Side-chain swaps in a minibinder against a diguanylate cyclase

The target is a diguanylate cyclase from Gammaproteobacteria.

Target sequence: MPTMTTTGEISMSPISNSGNLVPLFEENTFDETPMDVSHLLQLSNQLQTSLDIESILTEFSENIQSIVTHGHLSYEHEEQEIAFSVGKNARHKVSYRLTVNDEILGTLLISRRRKFKAEECRQLENLLCTLLYPLRNALLYHSALSAAHKDPLTGIGNRAALNEVLDREIELAQRHQRPLGMIVIDIDHFKSINDTYGHSIGDCLLKAMANCADNTIRLSDQLFRYGGEEFVVLLPETDGKGVKRLADRIRRNVAEMDCACEGKHIKMTASFGVATLRKDEDGKALFARADQALYQAKKDGRNCTRIAK

Starting binder: MLIKIIDEEGNISFVDSDDVKVLSTQEALWDGERITVVVLRSKSGKYYALLPDGRVVPYDPSKRR

The predicted pose of the binder on its target:
């Protein structure tokens, strides 16, 4: 049966250097928990050295084994879509909903083959207190990092996200000898649209472009806003014919789309440059080839796709 | 080892960890904000709280707010 223990912490970080601590409810009796206070302090200090959630949870699991043995630990944070698990799930489970001052930090569960004693649950609760701030700080960092990698208007990846993902995808593609495709997209005459209808409608068209592209690409493909009206798609395990086919599908969907923006119905087109990763090519070179193909698409009358040489 | 104690004025003192027992967790208010602390008790009967940020402070678990 899961045990729910709610812990409340100040949402500020850090807690002020001085202050007054008062119990929320009066308590005159406490059970002693057989536990070394030095171990709690050492664990607290160790967990505060990282902002990586998986590292924090792994260290926590390893350090508590001598006190509360377990074969499995899992953690979930629904809102940030984080899941972590180590070990093999077992019959006897204890589960804790972790909170700080009504902020939900997620749910932690441990399991093993034998029942947990009441004493072990008390020990675990003391140990979990050392986890709250390190976990909260890591969640704040993760949220900030996610926001730093998203375009605030469209919600897709931004240029920084592309730069990081591109290097990783090239390494994977070369290591596994699999193709990697890139599509560079630019909305045709976007400055003219802004000049005619204003920036609010231009922003609506950027959102429409991102949504259209996102609904057309596969789950494994990734979409980024590279600049004001420029977008990039990365296509793992996709050869040149597949890249061109997807680019043309996006292009046709965009051209056929009727954008309802502020009571107006606006049509737009985009131009596309595509390239496939070459052996020993880096991300800058791949992007440059796709961008040059895009330039050629614009020269050739826009609303078309061109393949890099 | 020595446990660093930080009182409400920010003054620092030390207590030997061999003289301190771990009790249980308790909900408390830190300057009006709700937190969970680990309650500690010395051999002399003094109480302390381990805060979530790793600090140890003097504590009175029977004090009314």
């Amino acid at each position: 049966m899961p045990t729910m223990t709610t812990t409340g912490e100040i949402s500020m970080s850090p807690i002020s250097n001085s202050g007054n601590l008062v119990p929320l409810f009066e308590e005159n009796t406490f059970d002693e928990t057989p536990m070394d206070v030095s171990h709690l302090l050492q664990l607290s200090n160790q967990l505060q050295t990282s902002l990586d959630i998986e590292s924090i949870l792994t260290e926590f699991s390893e350090n508590i084994q001598s006190i509360v043995t377990h074969g499995h630990l899992s953690y979930e944070h629904e809102e940030q879509e984080i899941a972590f698990s180590v070990g093999k799930n077992a019959r006897h489970k204890v589960s804790y909903r972790l909170t700080v001052n009504d902020e939900i930090l997620g749910t932690l569960l441990i399991s093993r083959r034998r029942k947990f004693k009441a004493e072990e649950c008390r020990q675990l609760e003391n140990l979990l207190c050392t986890l709250l701030y390190p976990l909260r700080n890591a969640l704040l960092y993760h949220s900030a990092l996610s926001a730093a990698h998203k375009d605030p208007l469209t919600g897709i990846g931004n240029r920084a996200a592309l730069n990081e993902v591109l290097d990783r995808e090239i390494e994977l593609a070369q290591r596994h000898q699999r193709p990697l495709g890139m599509i560079v997209i630019d909305i045709d005459h976007f400055k003219s649209i802004n000049d005619t209808y204003g920036h609010s409608i231009g922003d609506c068209l950027l959102k429409a472009m991102a949504n259209c592209a996102d609904n057309t690409i596969r789950l494994s493909d990734q979409l980024f806003r590279y600049g004001g009206e420029e977008f990039v798609v990365l296509l793992p395990e996709t050869d040149g014919k597949g890249v061109k086919r997807l680019a043309d599908r996006i292009r046709r969907n965009v051209a056929e789309m009727d954008c309802a923006c502020e009571g107006k119905h606006i049509k737009m087109t985009a131009s596309f440059g595509v390239a496939t990763l070459r052996k020993d090519e880096d991300g800058k070179a791949l992007f440059a080839r796709a961008d040059q193909a895009l330039y050629q698409a614009k020269k050739d009358g826009r609303n078309c796709t061109r393949i890099a040489k | 080892m020595l446990i660093k104690i930080i009182d409400e004025e920010g003054n620092i003192s030390f207590v030997d960890s061999d003289d301190v027992k771990v009790l249980s967790t308790q909900e408390a208010l830190w300057d009006g904000e709700r937190i969970t602390v680990v309650v500690l008790r010395s051999k002399s009967g003094k109480y302390y709280a381990l805060l979530p940020d790793g600090r140890v402070v003097p504590y009175d678990p029977s004090k009314r707010r």

All structures and outcomes described here are computed, with each effect judged at a predicted binding interface rather than measured.

The first variant swaps I to L at binder position 3 and Q to E at position 26, and predicted binding is weaker. In the starting design, the initial reference, I3 rests against target V37 and L41, while Q26 touches target F30 and hydrogen-bonds to the F25 backbone. The variant cannot be placed reliably, so neither swap can be singled out.

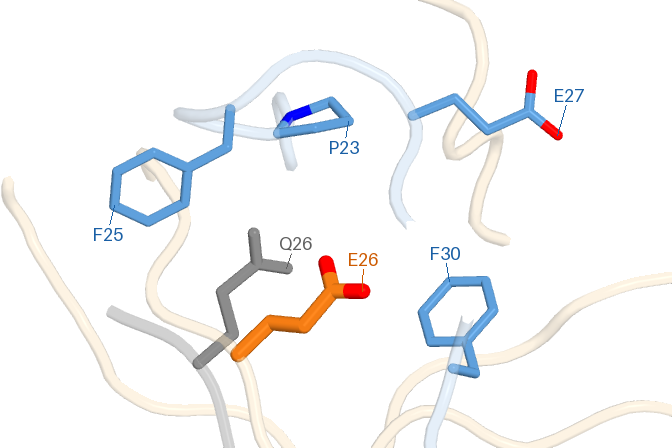
Q to E at position 26 near target F25 and F30, with the old side chain gray, the new one orange and target residues blue. Dashes in these pictures mark polar contacts in a single prediction; only those that persist from model to model count as bonds in the text.

Swapping L to A at position 29, D to N at position 31 and V to T at position 38 is predicted to be damaging. The original residues contact target L24, G19 and N20, and N126 and C129, respectively. No dependable pose emerges, although alanine and threonine both offer less nonpolar surface, a plausible cost.

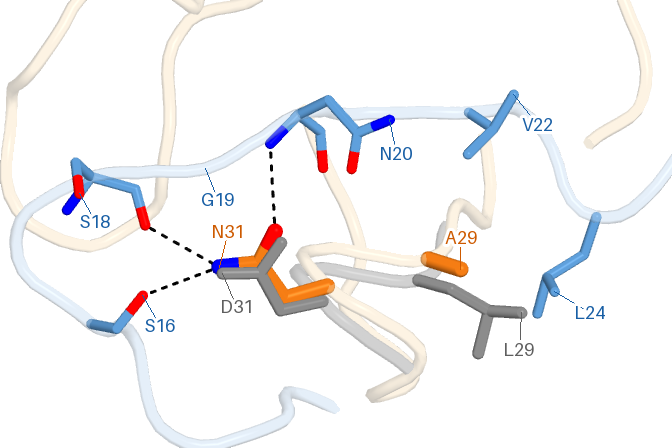
L to A at position 29 and D to N at position 31, with target G19, N20, V22 and L24.

The next variant, I to E at position 35 with Y to D at position 59, is expected to reduce affinity. Both original side chains lie against target L21, and Y59 also meets P23. The new pose is uncertain, but carboxylates probably suit this hydrophobic patch poorly.

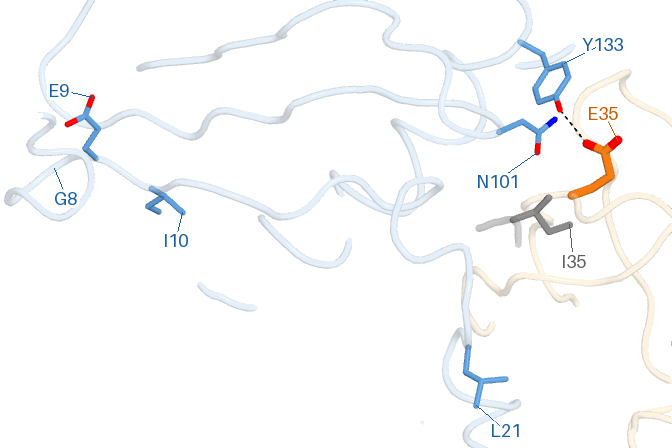
I to E at position 35, with target L21, N101 and Y133.

With W to L at position 30 and V to Y at position 39, the binder is predicted to bind more weakly. W30 spans target I15 and S18 through L21 and hydrogen-bonds to S16, while V39 touches target F30. No trustworthy complex is obtained, though leucine could hardly cover the same area as tryptophan.

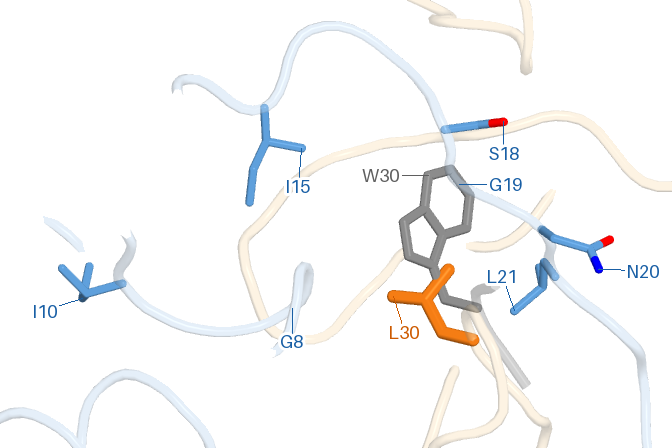
W to L at position 30, with target I15, S18, G19, N20 and L21.

Combining L to F at position 23 with R to K at position 64 gives weaker predicted binding. L23 sits against target F30 and E32, and R64 forms a salt bridge with target E26. The larger ring may crowd its neighbors, but the pose is too uncertain to tell.

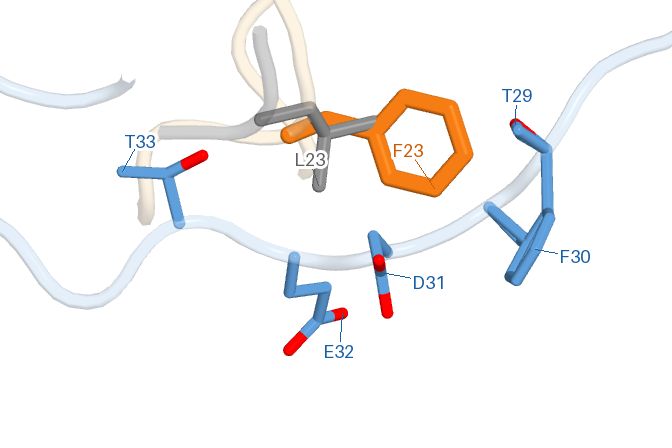
L to F at position 23, with target F30, E32 and T33.

The swaps V to R at position 22 and Q to R at position 26 are together predicted to be damaging. V22 pairs its backbone with target T33 and nestles among M35, V37 and L40. A long, charged side chain seems ill suited there, although no reliable pose is available and the Q26 contacts may also matter.

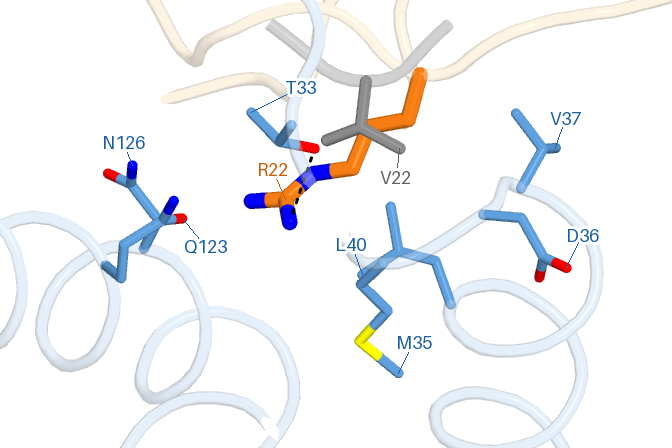
V to R at position 22, with target T33, M35, V37 and L40.

Three swaps, E to K at position 8, L to G at position 23 and T to S at position 36, are expected to enhance affinity, and this variant becomes the reference. G23 gives up the leucine contacts but keeps the backbone hydrogen bonds to target T33 and N126. Binder K21 now meets target F30 and E32, and binder R41 reaches F30, perhaps using the vacated space, while binder Q26 and P61 lose it. S36 gains a hydrogen bond to the target S11 backbone, and position 8 remains peripheral.

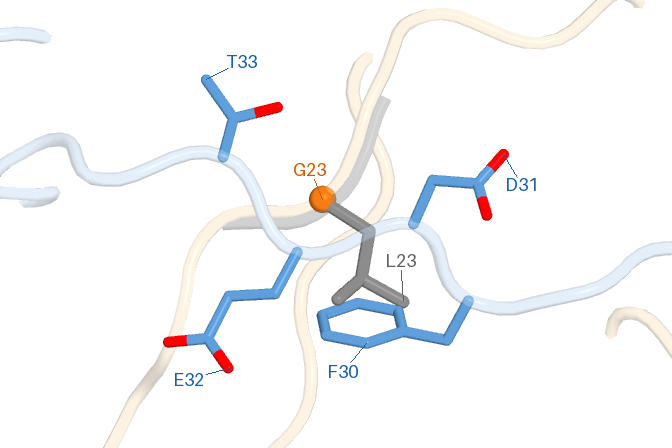
L to G at position 23, with target F30, E32 and T33.

After R to E at position 55 and Y to F at position 59, predicted binding is stronger, and both swaps are carried forward. F59 keeps the contacts with target L21 and P23, suggesting that the hydroxyl is dispensable. E55 loses the arginine's hydrogen bonds to the target S16 and N17 backbone, and binder D31 lets go of target G19 and N20. New salt bridges, from binder K21 to target E32 and binder E33 to target R136, may compensate.

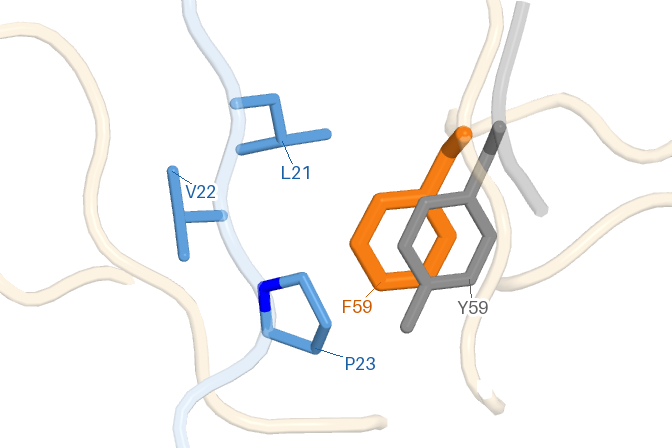
Y to F at position 59, with target L21, V22 and P23.

A variant with K to F at position 8 and V to E at position 22 is predicted to bind far more weakly. K8 contributes a backbone hydrogen bond to target S18 in the reference. There is no credible new pose, but the likelier culprit is a charge facing target M35, V37 and L40.

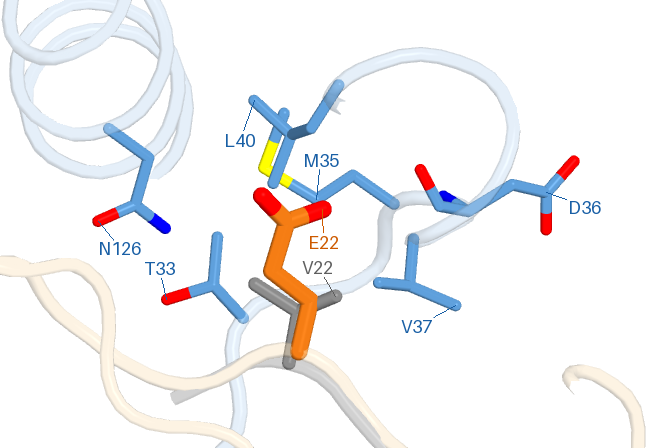
V to E at position 22, laid onto the reference pose, with target M35, V37 and L40.

Pairing V to Y at position 38 with P to Q at position 52 is expected to reduce affinity sharply. V38 fits against target N126 and C129, and P52 against target Y133. Tyrosine may be too bulky, and glutamine lacks proline's rigidity, but the model settles on no pose that could test either idea.

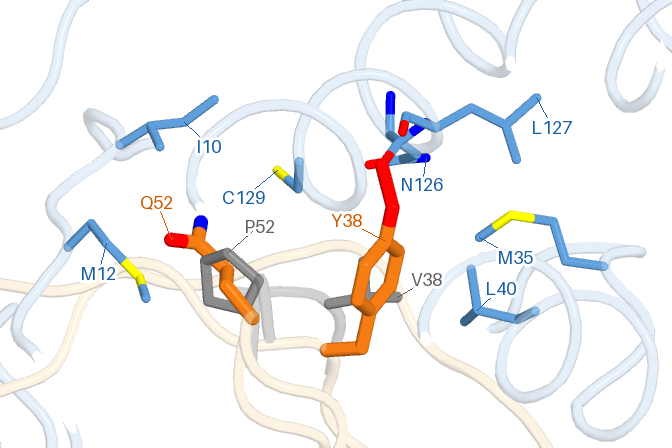
V to Y at position 38 and P to Q at position 52, with target L40, N126 and C129.

Swapping R to S at position 64 and R to F at position 65 is predicted to be tolerated, with essentially no change, and the reference stays. R64 lies along target F25 and E26, whereas S64 touches P23. F65 adds backbone pairing with target P23, and binder L51 loses target L21. The tail appears to trade contacts without net benefit.

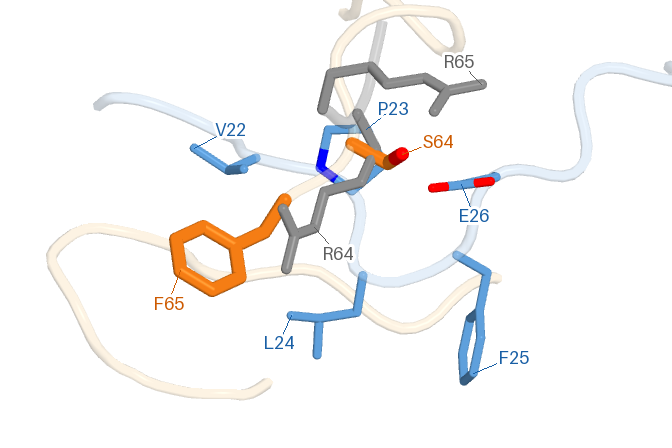
R to S at position 64 and R to F at position 65, with target P23, F25 and E26.

The combination of V to W at position 39 and D to S at position 53 is predicted to be advantageous and becomes the reference. Valine touches only target F30, whereas tryptophan also reaches E27 and T29, a plausible source of the gain. The earlier tyrosine here accompanied the loss of W30, so it says little about ring size. S53 preserves the backbone hydrogen bond to target Q48 and the contact with Y133.

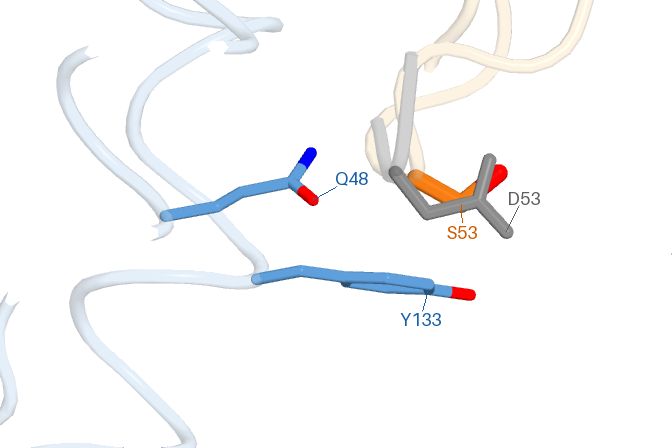
D to S at position 53, with target Q48 and Y133.

With I to Y at position 3 and R to L at position 65, predicted binding is weaker. Y3 still meets target V37 and L41, and L65 only grazes target V22. Binder P61 loses target P23, while binder G54 regains a backbone hydrogen bond to target S44. These shifts do not clearly explain the decline.

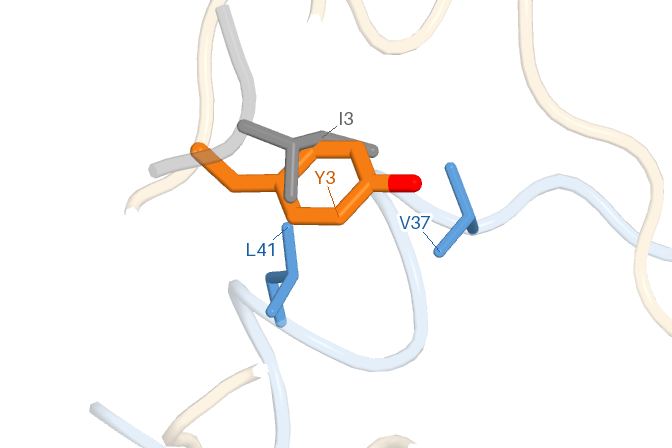
I to Y at position 3, with target V37 and L41.

Introducing F to Y at position 14 and R to E at position 64 gives a binder predicted to bind more tightly, which becomes the reference. Neither new residue holds a lasting target contact, and R64 had only brushed target E26. Binder T25 exchanges close contacts with target E125, N126 and C129 for another hydrogen bond to N126. The cause of the gain remains unclear.

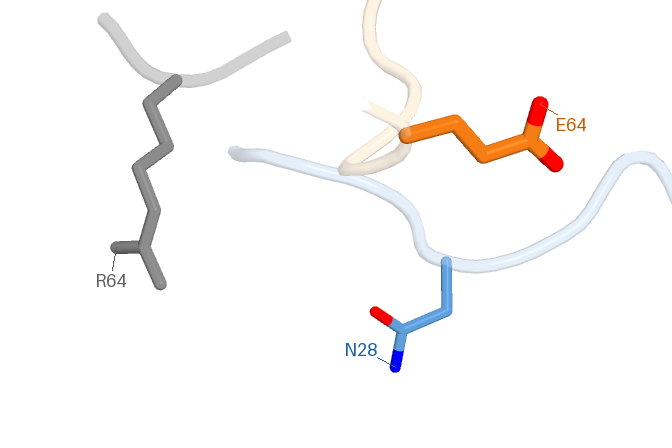
R to E at position 64 near target N28, with the old binder laid onto the new pose.

The swaps V to A at position 37 and F to Q at position 59 are predicted to be severely damaging. Both original residues press against target L21, and F59 also covers P23. The pose is unreliable, but a smaller side chain and a polar one would plausibly leave this patch underpacked.

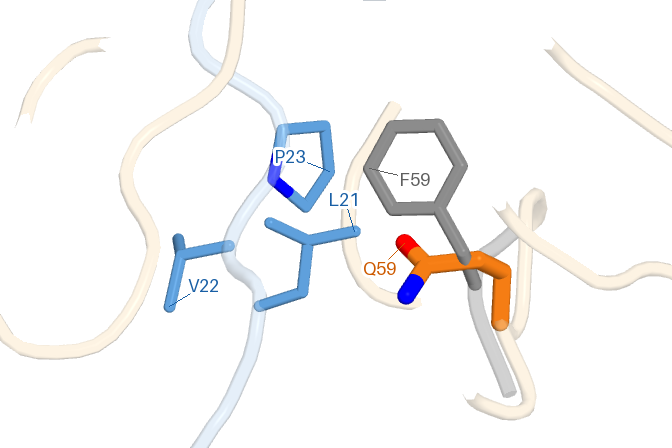
F to Q at position 59, laid onto the reference pose, with target L21, V22 and P23.

With V to E at position 22 and P to F at position 61, predicted binding is much weaker. E22 loses the backbone pairing with target T33 and the contacts with M35, V37 and L40, and instead lies near the like-charged target E32. F61 extends from target P23 to F25 and E27, apparently too little compensation, while binder E33 and R34 lose contacts with target N101.

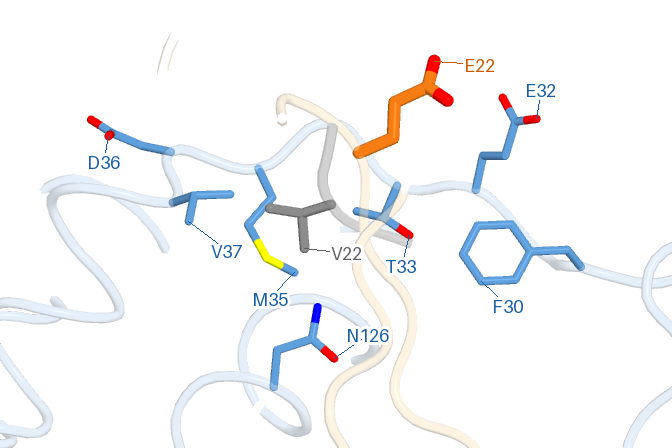
V to E at position 22, with target E32, T33, M35, V37 and L40.

The best design overall is the reference established by the swaps at positions 14 and 64. It has a confidently modelled interface and much stronger predicted binding than the starting binder.

Final binder: MLIKIIDKEGNISYVDSDDVKVGSTQEALWDGERISVVWLRSKSGKYYALLPSGEVVPFDPSKER

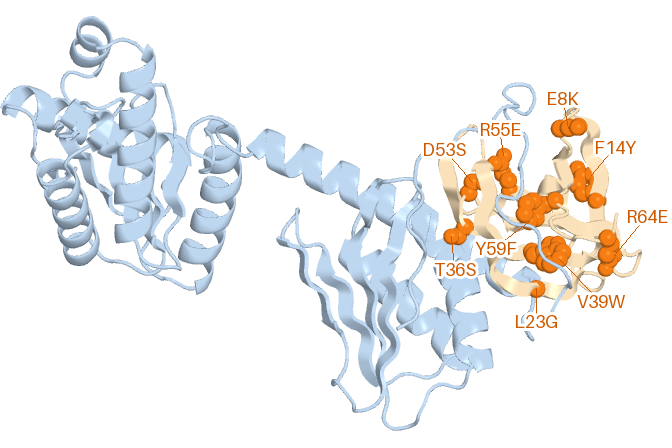
The final complex, with the target pale blue, the binder pale orange and side chains that differ from the start as orange spheres.

Every variant combines swaps, so individual preferences remain inferences. The predictions favor a binder strand whose backbone pairs with target T33, L24 and V22 through binder positions 22, 27 and 29, supported by hydrophobic side chains. Binder V22 and I3 face the patch around target V37, while W30, I35, V37 and F59 gather around target L21. A compact valine at position 38 suits target N126 and C129, and P52 meets target Y133. Near target F30, glycine at position 23 and tryptophan at position 39 are favored, with binder K21 bridging to target E32.

The predictions argue against charge at position 22, polar replacements at positions 35 and 59, and smaller side chains around target L21. The tail at positions 64 and 65 appears more permissive, and neither arginine there seems essential.